Side-chain swaps in a nanobody against ribosomal protein bS20

An arginine, flanked by leucine and valine, projected from the helical surface examined here and offered a binder both a positive charge and a long stem to lie against. The target was bS20, a protein of the bacterial small ribosomal subunit, and the binder was a 114-residue nanobody. All structures and binding effects were computed rather than measured, and could be mistaken.

Target sequence: MAKRIKSGLKRRRQNEVRRNRNRAVRTRVRNAIKVLRAAITSGDAGQVKELLPRTVSVIEGGVRKGVFQRNTASRYKSRLTVQANAVLQPKQS

Starting nanobody: QVQLVETGGGLVQPGGSLRLSCTASGFTDSIDFMTWYRQAPGKQRELVAVIFVSDGETNYTDSVRGRFTISRDNTKNMVYLQMNSLKPEDTAVYYCNVNANSSWGQGTQVTVSS

Residues were numbered sequentially along each chain, not by an antibody scheme. Initially, the nanobody's CDR2 loop surrounded that arginine, target R54, while CDR1 and CDR3 lay along target N31, K34 and V35. Every swap was made in the binder, and each step was built on and compared with the running best.

Step 1. E57D shortened a CDR2 glutamate that formed a salt bridge with target R54, and N99S replaced a CDR3 asparagine resting on target N31. Per the calculations, the pair appeared to compromise binding and was dropped. No reliable pose emerged. Aspartate may have fallen short of the arginine, but the two effects could not be separated.

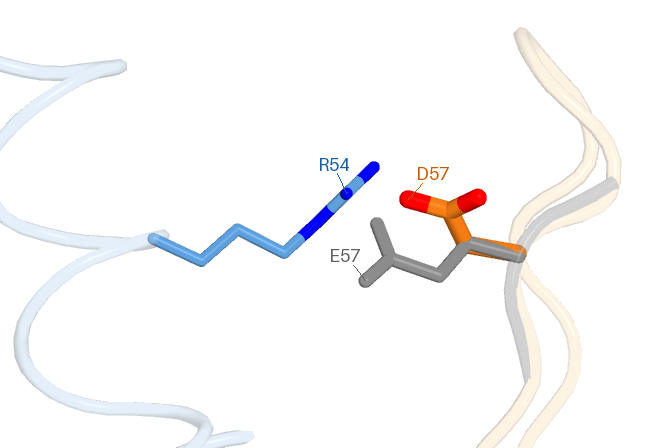
E57D beside target R54, with the old side chain gray, the new one orange and target residues blue. In every panel, a dashed line is a polar contact in that particular model; only those that persist from model to model count as bonds in the text.

Step 2. F33P removed a CDR1 ring lying against target N31 and V35. N59F replaced a CDR2 asparagine that touched target Q47 and hydrogen-bonded to target E50. In the presence of these swaps, predicted binding appeared diminished, and neither was kept. The variant could not be placed with confidence, leaving the cause open.

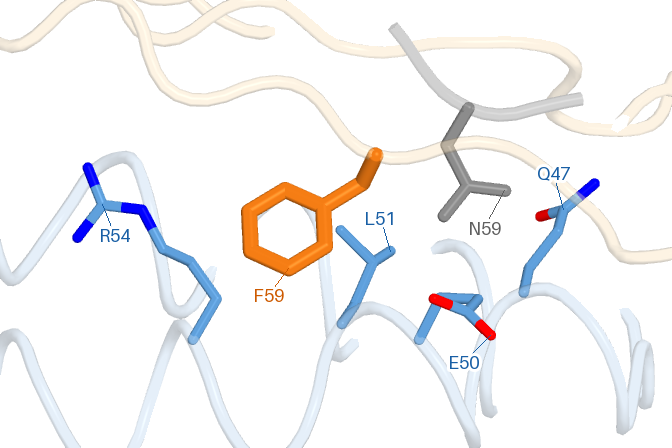
N59F with target Q47, E50, L51 and R54.

Step 3. S30Q lengthened a CDR1 serine with no stable target contact, while E57D again shortened the partner of target R54. Predicted binding with this pair worsened, and the starting design remained the running best. The pose was again uncertain. Suspicion fell on E57D, shared with step 1, although it was never tested alone.

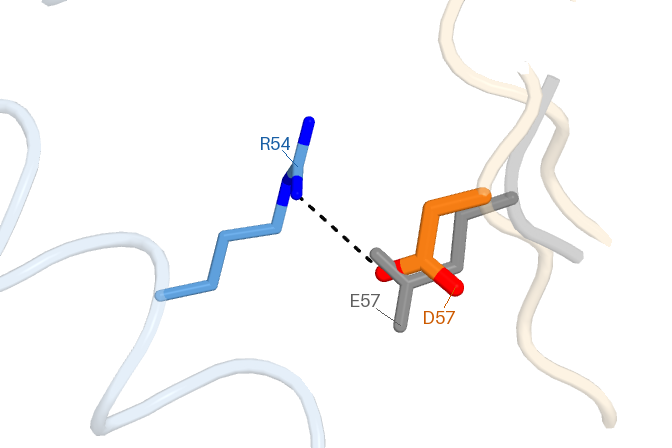
E57D next to target R54.

Step 4. S30Q, F33P and N99S were combined with D55I, which removed a CDR2 salt bridge to target R54. Per the calculations, the set appeared to boost binding greatly and became the running best. The pose shifted. Binder Q30 reached target A24 and T27, P33 sat against target N31 and A32, and S99 hydrogen-bonded to the backbone of target N31. Binder I55 lay against target R54, S57 and V58, plausibly suiting the arginine's stem and the nonpolar valine. Smaller residues at 33 and 99 may have let the loops settle closer, though no single swap could take the credit.

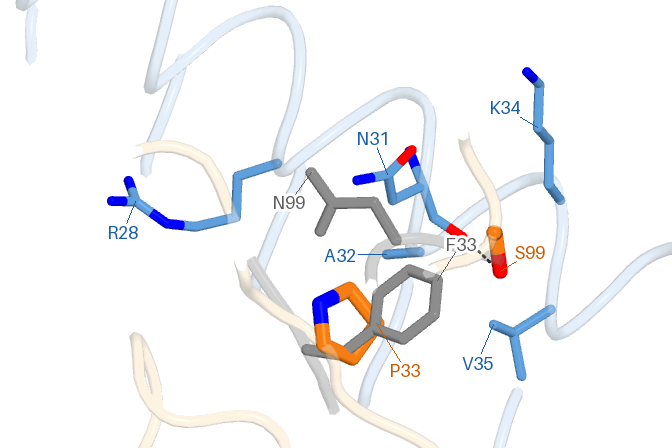
F33P and N99S with target R28, N31, A32, K34 and V35.

Step 5. F52Y added a hydroxyl to a CDR2 ring touching target A32, L51 and R54, and N101D charged a CDR3 position with no lasting contact. In their presence, modelled binding appeared enhanced, and both were carried forward. Binder Y52 lay against target R54 and V58, while D101 still lacked a steady partner. Binder N59 traded a hydrogen bond with target R54 for one with target Q47. These changes did not clearly explain the gain.

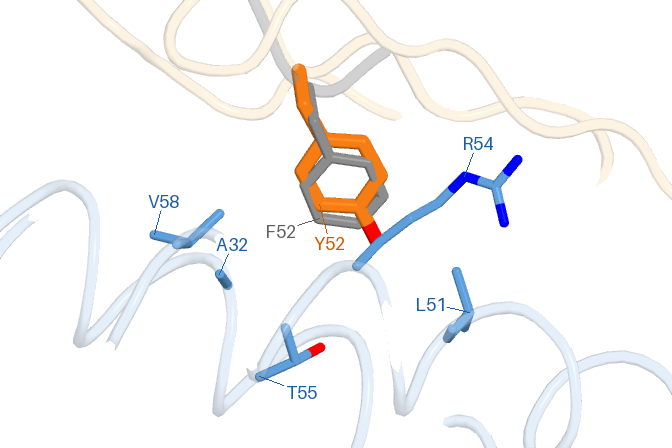
F52Y among target A32, L51, R54, T55 and V58.

Step 6. Y52N removed the ring from target R54 and V58, and S99G removed the side chain touching target N31 and K34. D29S and D101Y altered positions without regular contacts. Predicted binding with these four worsened sharply, so all were discarded. No dependable pose was found. Loss of aromatic packing and a more flexible CDR3 were both possible causes.

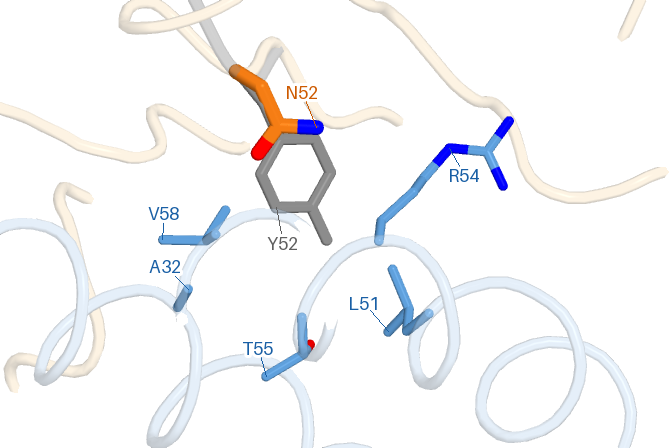
Y52N among target A32, L51, R54, T55 and V58.

Step 7. S99R and A100N enlarged neighbouring CDR3 residues, the first resting on target N31 and K34, the second only grazing that lysine. Per the calculations, they appeared to compromise binding severely and were rejected. The complex had no well-defined pose. The larger side chains may have crowded the helix, and arginine would have brought a like charge near the lysine.

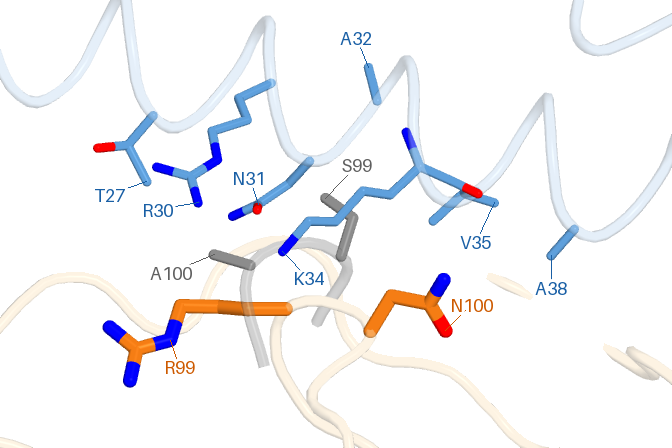
S99R and A100N facing target residues including N31, K34 and V35.

Step 8. P33F, Y52F, I55D and S99N restored four starting residues. The outgoing P33 and S99 touched target N31, while Y52 and I55 touched target R54 and V58. In the presence of these reversions, predicted binding appeared greatly diminished, and the running best stood. No trustworthy pose resulted. The shifted arrangement probably relied on at least one of the residues removed.

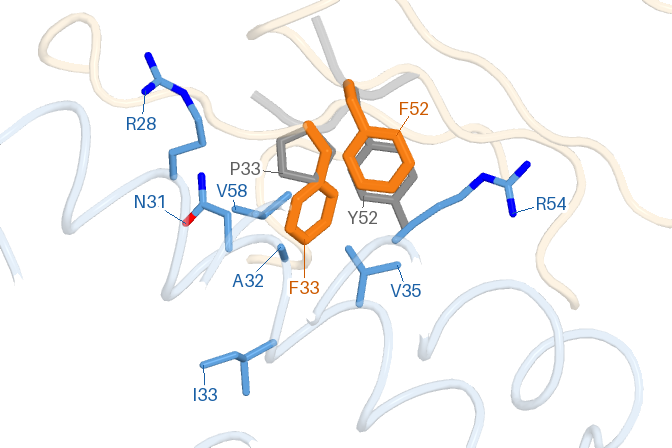
Y52F and P33F with target residues including N31, A32, R54 and V58.

Step 9. N59F alone replaced the asparagine that now hydrogen-bonded to target Q47 and touched target E50, L51 and R54. Predicted binding with F59 improved, giving a new running best. The ring spread across target Q47, E50 and L51, and elsewhere binder D101 gained a salt bridge with target K34. Covering the leucine and the neighbouring side-chain stems likely outweighed the lost hydrogen bond. The same swap had been part of a losing pair in step 2, with a different partner and background.

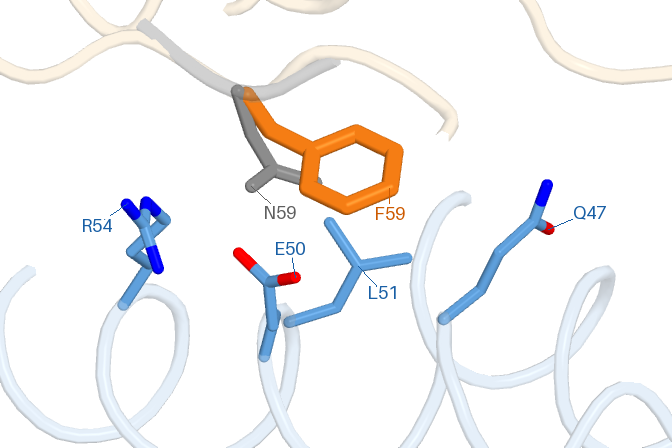
N59F against target Q47, E50, L51 and R54.

Step 10. In CDR1, D32L removed a salt bridge with target R28, T35W enlarged a residue touching target V35, and D29V replaced one brushing target A24. In CDR2, V50A trimmed a marginal contact with target V35 and L51. Per the calculations, the group appeared to compromise binding heavily and was dropped. The nanobody adopted a different pose, with W35 on target L52, P53 and V56, L32 skimming target S57, and V29 and A50 without stable contacts. The bulky tryptophan or the lost charge pair may have displaced it.

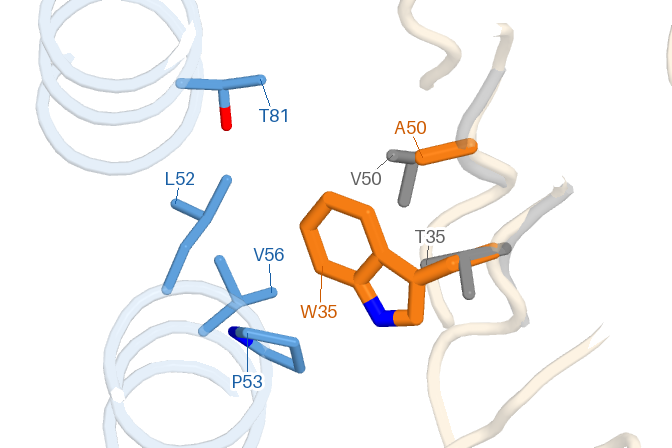
T35W and V50A, with target L52, P53, V56 and T81.

Step 11. Y52F removed the hydroxyl from the ring resting on target R54. In its presence, predicted binding appeared essentially unaffected, and tyrosine was retained. Binder F52 still met target R54 and also touched target L51, suggesting that the hydroxyl added little to the ring's packing.

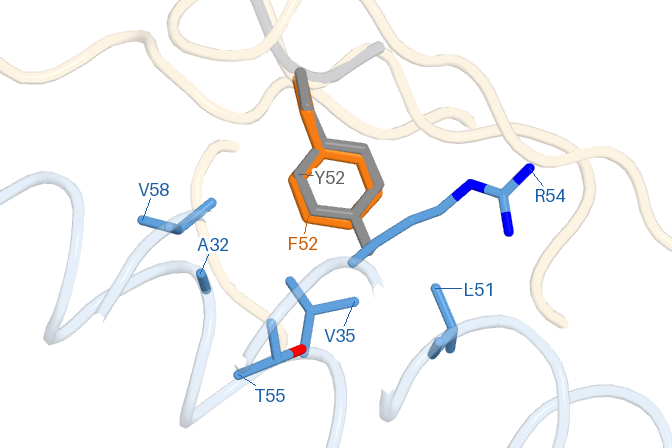
Y52F with target residues including L51, R54 and V58.

Step 12. I55W enlarged the isoleucine lying against target R54, S57 and V58. Modelled binding with tryptophan worsened, so isoleucine stayed. Binder W55 kept target V58 but otherwise turned to target R28 and V29, and binder S54 lost its contact with that R28. The position apparently suited a compact, branched side chain better than a broad ring.

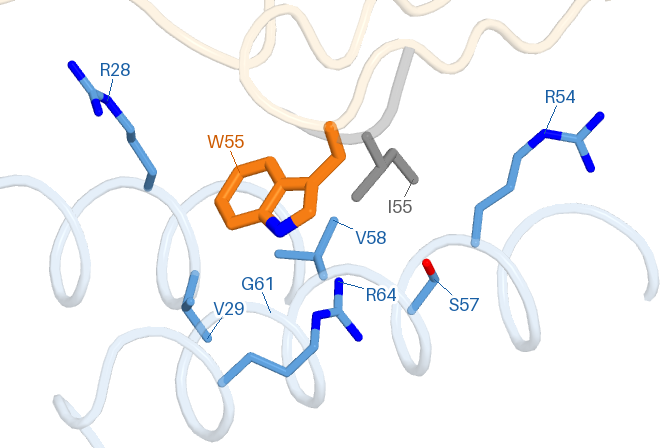
I55W with target residues including R28, V29, R54, S57 and V58.

Step 13. D101T removed the CDR3 aspartate's salt bridge with target K34. Per the calculations, the swap appeared to be roughly neutral and was not adopted. Binder T101 made no steady contact. The charge pair was probably worth little, as is common where water competes for exposed charges.

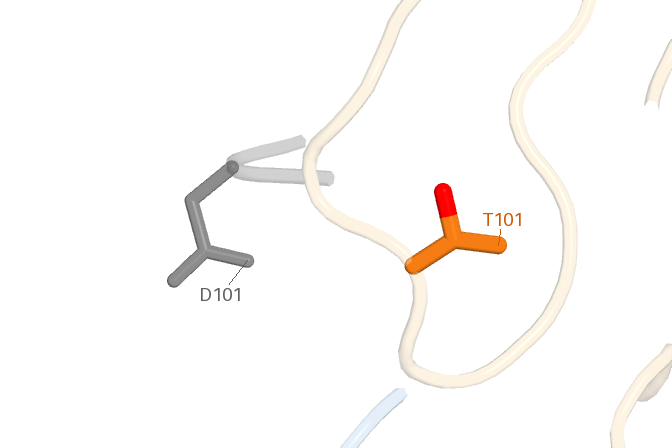
D101T, with no target residue near enough to be drawn.

Step 14. P33R replaced the proline seated on target N31 and A32. In the presence of arginine, predicted binding appeared much diminished, and proline was kept. No credible pose was obtained. A long, charged side chain may not have fitted so close to the helix, and proline's constraint on the loop was also lost.

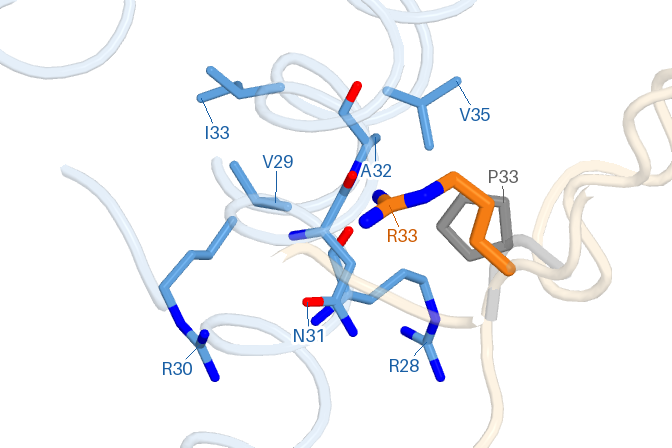
P33R beside target residues including R28, N31, A32 and V35.

Step 15. Y52F altered the ring on target R54, S54D charged a CDR2 serine touching target R28, F59N withdrew the ring from target Q47, E50 and L51, and S99N enlarged the residue on target N31 and K34. Predicted binding with this set worsened, and it was set aside. Binder D54 formed salt bridges with target R28 and K65, N59 hydrogen-bonded to target R54 and the E50 backbone, and F52 added target L51 and V58. Binder N99 kept only target K34. Given step 9, losing F59 probably contributed, and the new polar contacts seemingly did not compensate.

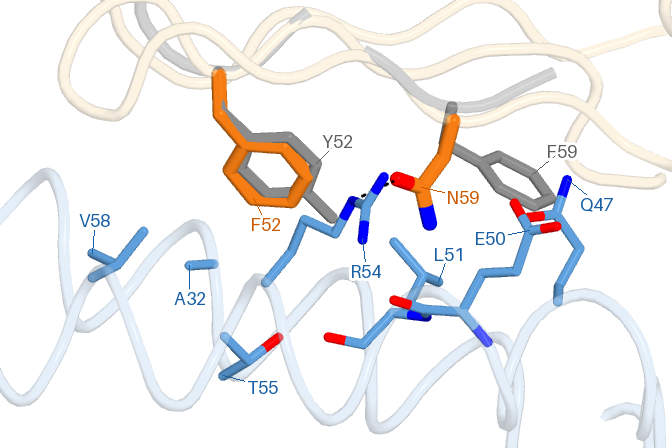
F59N and Y52F with target residues including Q47, E50, L51, R54 and V58.

Step 16. P33F alone returned the starting phenylalanine in place of the proline on target N31 and A32. Per the calculations, it appeared to compromise binding severely and was rejected. No convincing pose remained. The starting pose had accommodated this ring, but the shifted one apparently needed proline's small size or rigidity, which may also have accounted for step 8.

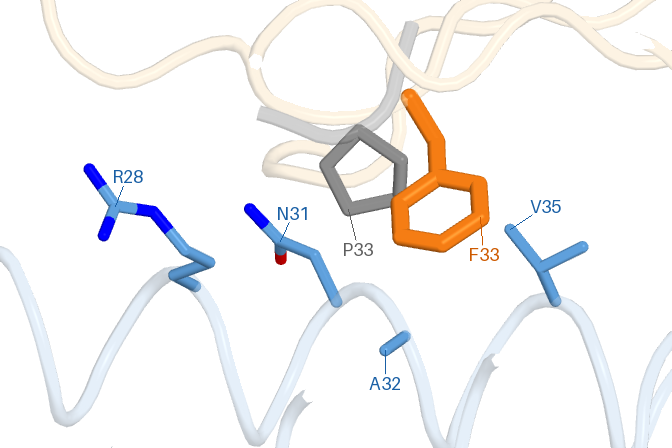
P33F with target R28, N31, A32 and V35.

The best design overall came from step 9 and carried S30Q, F33P, F52Y, D55I, N59F, N99S and N101D. Its interface was modelled with confidence, and its predicted binding was far better than that of the start.

Final nanobody: QVQLVETGGGLVQPGGSLRLSCTASGFTDQIDPMTWYRQAPGKQRELVAVIYVSIGETFYTDSVRGRFTISRDNTKNMVYLQMNSLKPEDTAVYYCNVSADSSWGQGTQVTVSS

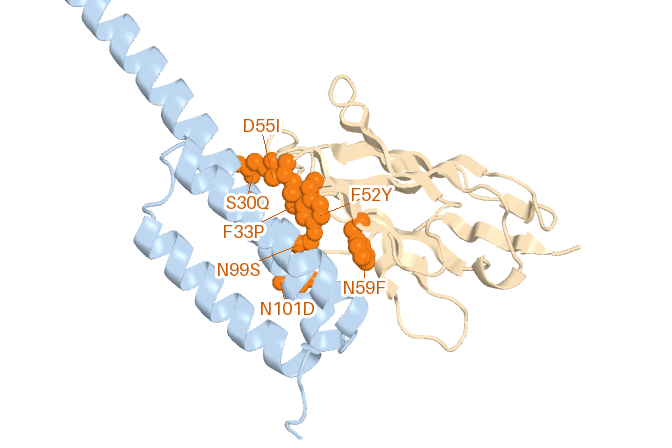
The final complex, with the target pale blue, the binder pale orange and side chains that differ from the start as orange spheres.

The predictions favored a binder that fitted closely against this target's helices. Single swaps supported proline at binder position 33 against target N31 and A32, isoleucine at 55 against target R54, S57 and V58, and phenylalanine at 59 over target Q47, E50 and L51. At 52, either tyrosine or phenylalanine served beside target R54. Less direct evidence, from combined swaps, favored a small serine at 99 near target N31, glutamate at 57 paired with target R54, and aspartate at 32 paired with target R28. The salt bridge from 101 to target K34 appeared dispensable. The predictions argued against bulky residues at 33, tryptophan at 55 and, more tentatively, enlarging 35, 99 or 100 or trading nonpolar packing for extra polar contacts.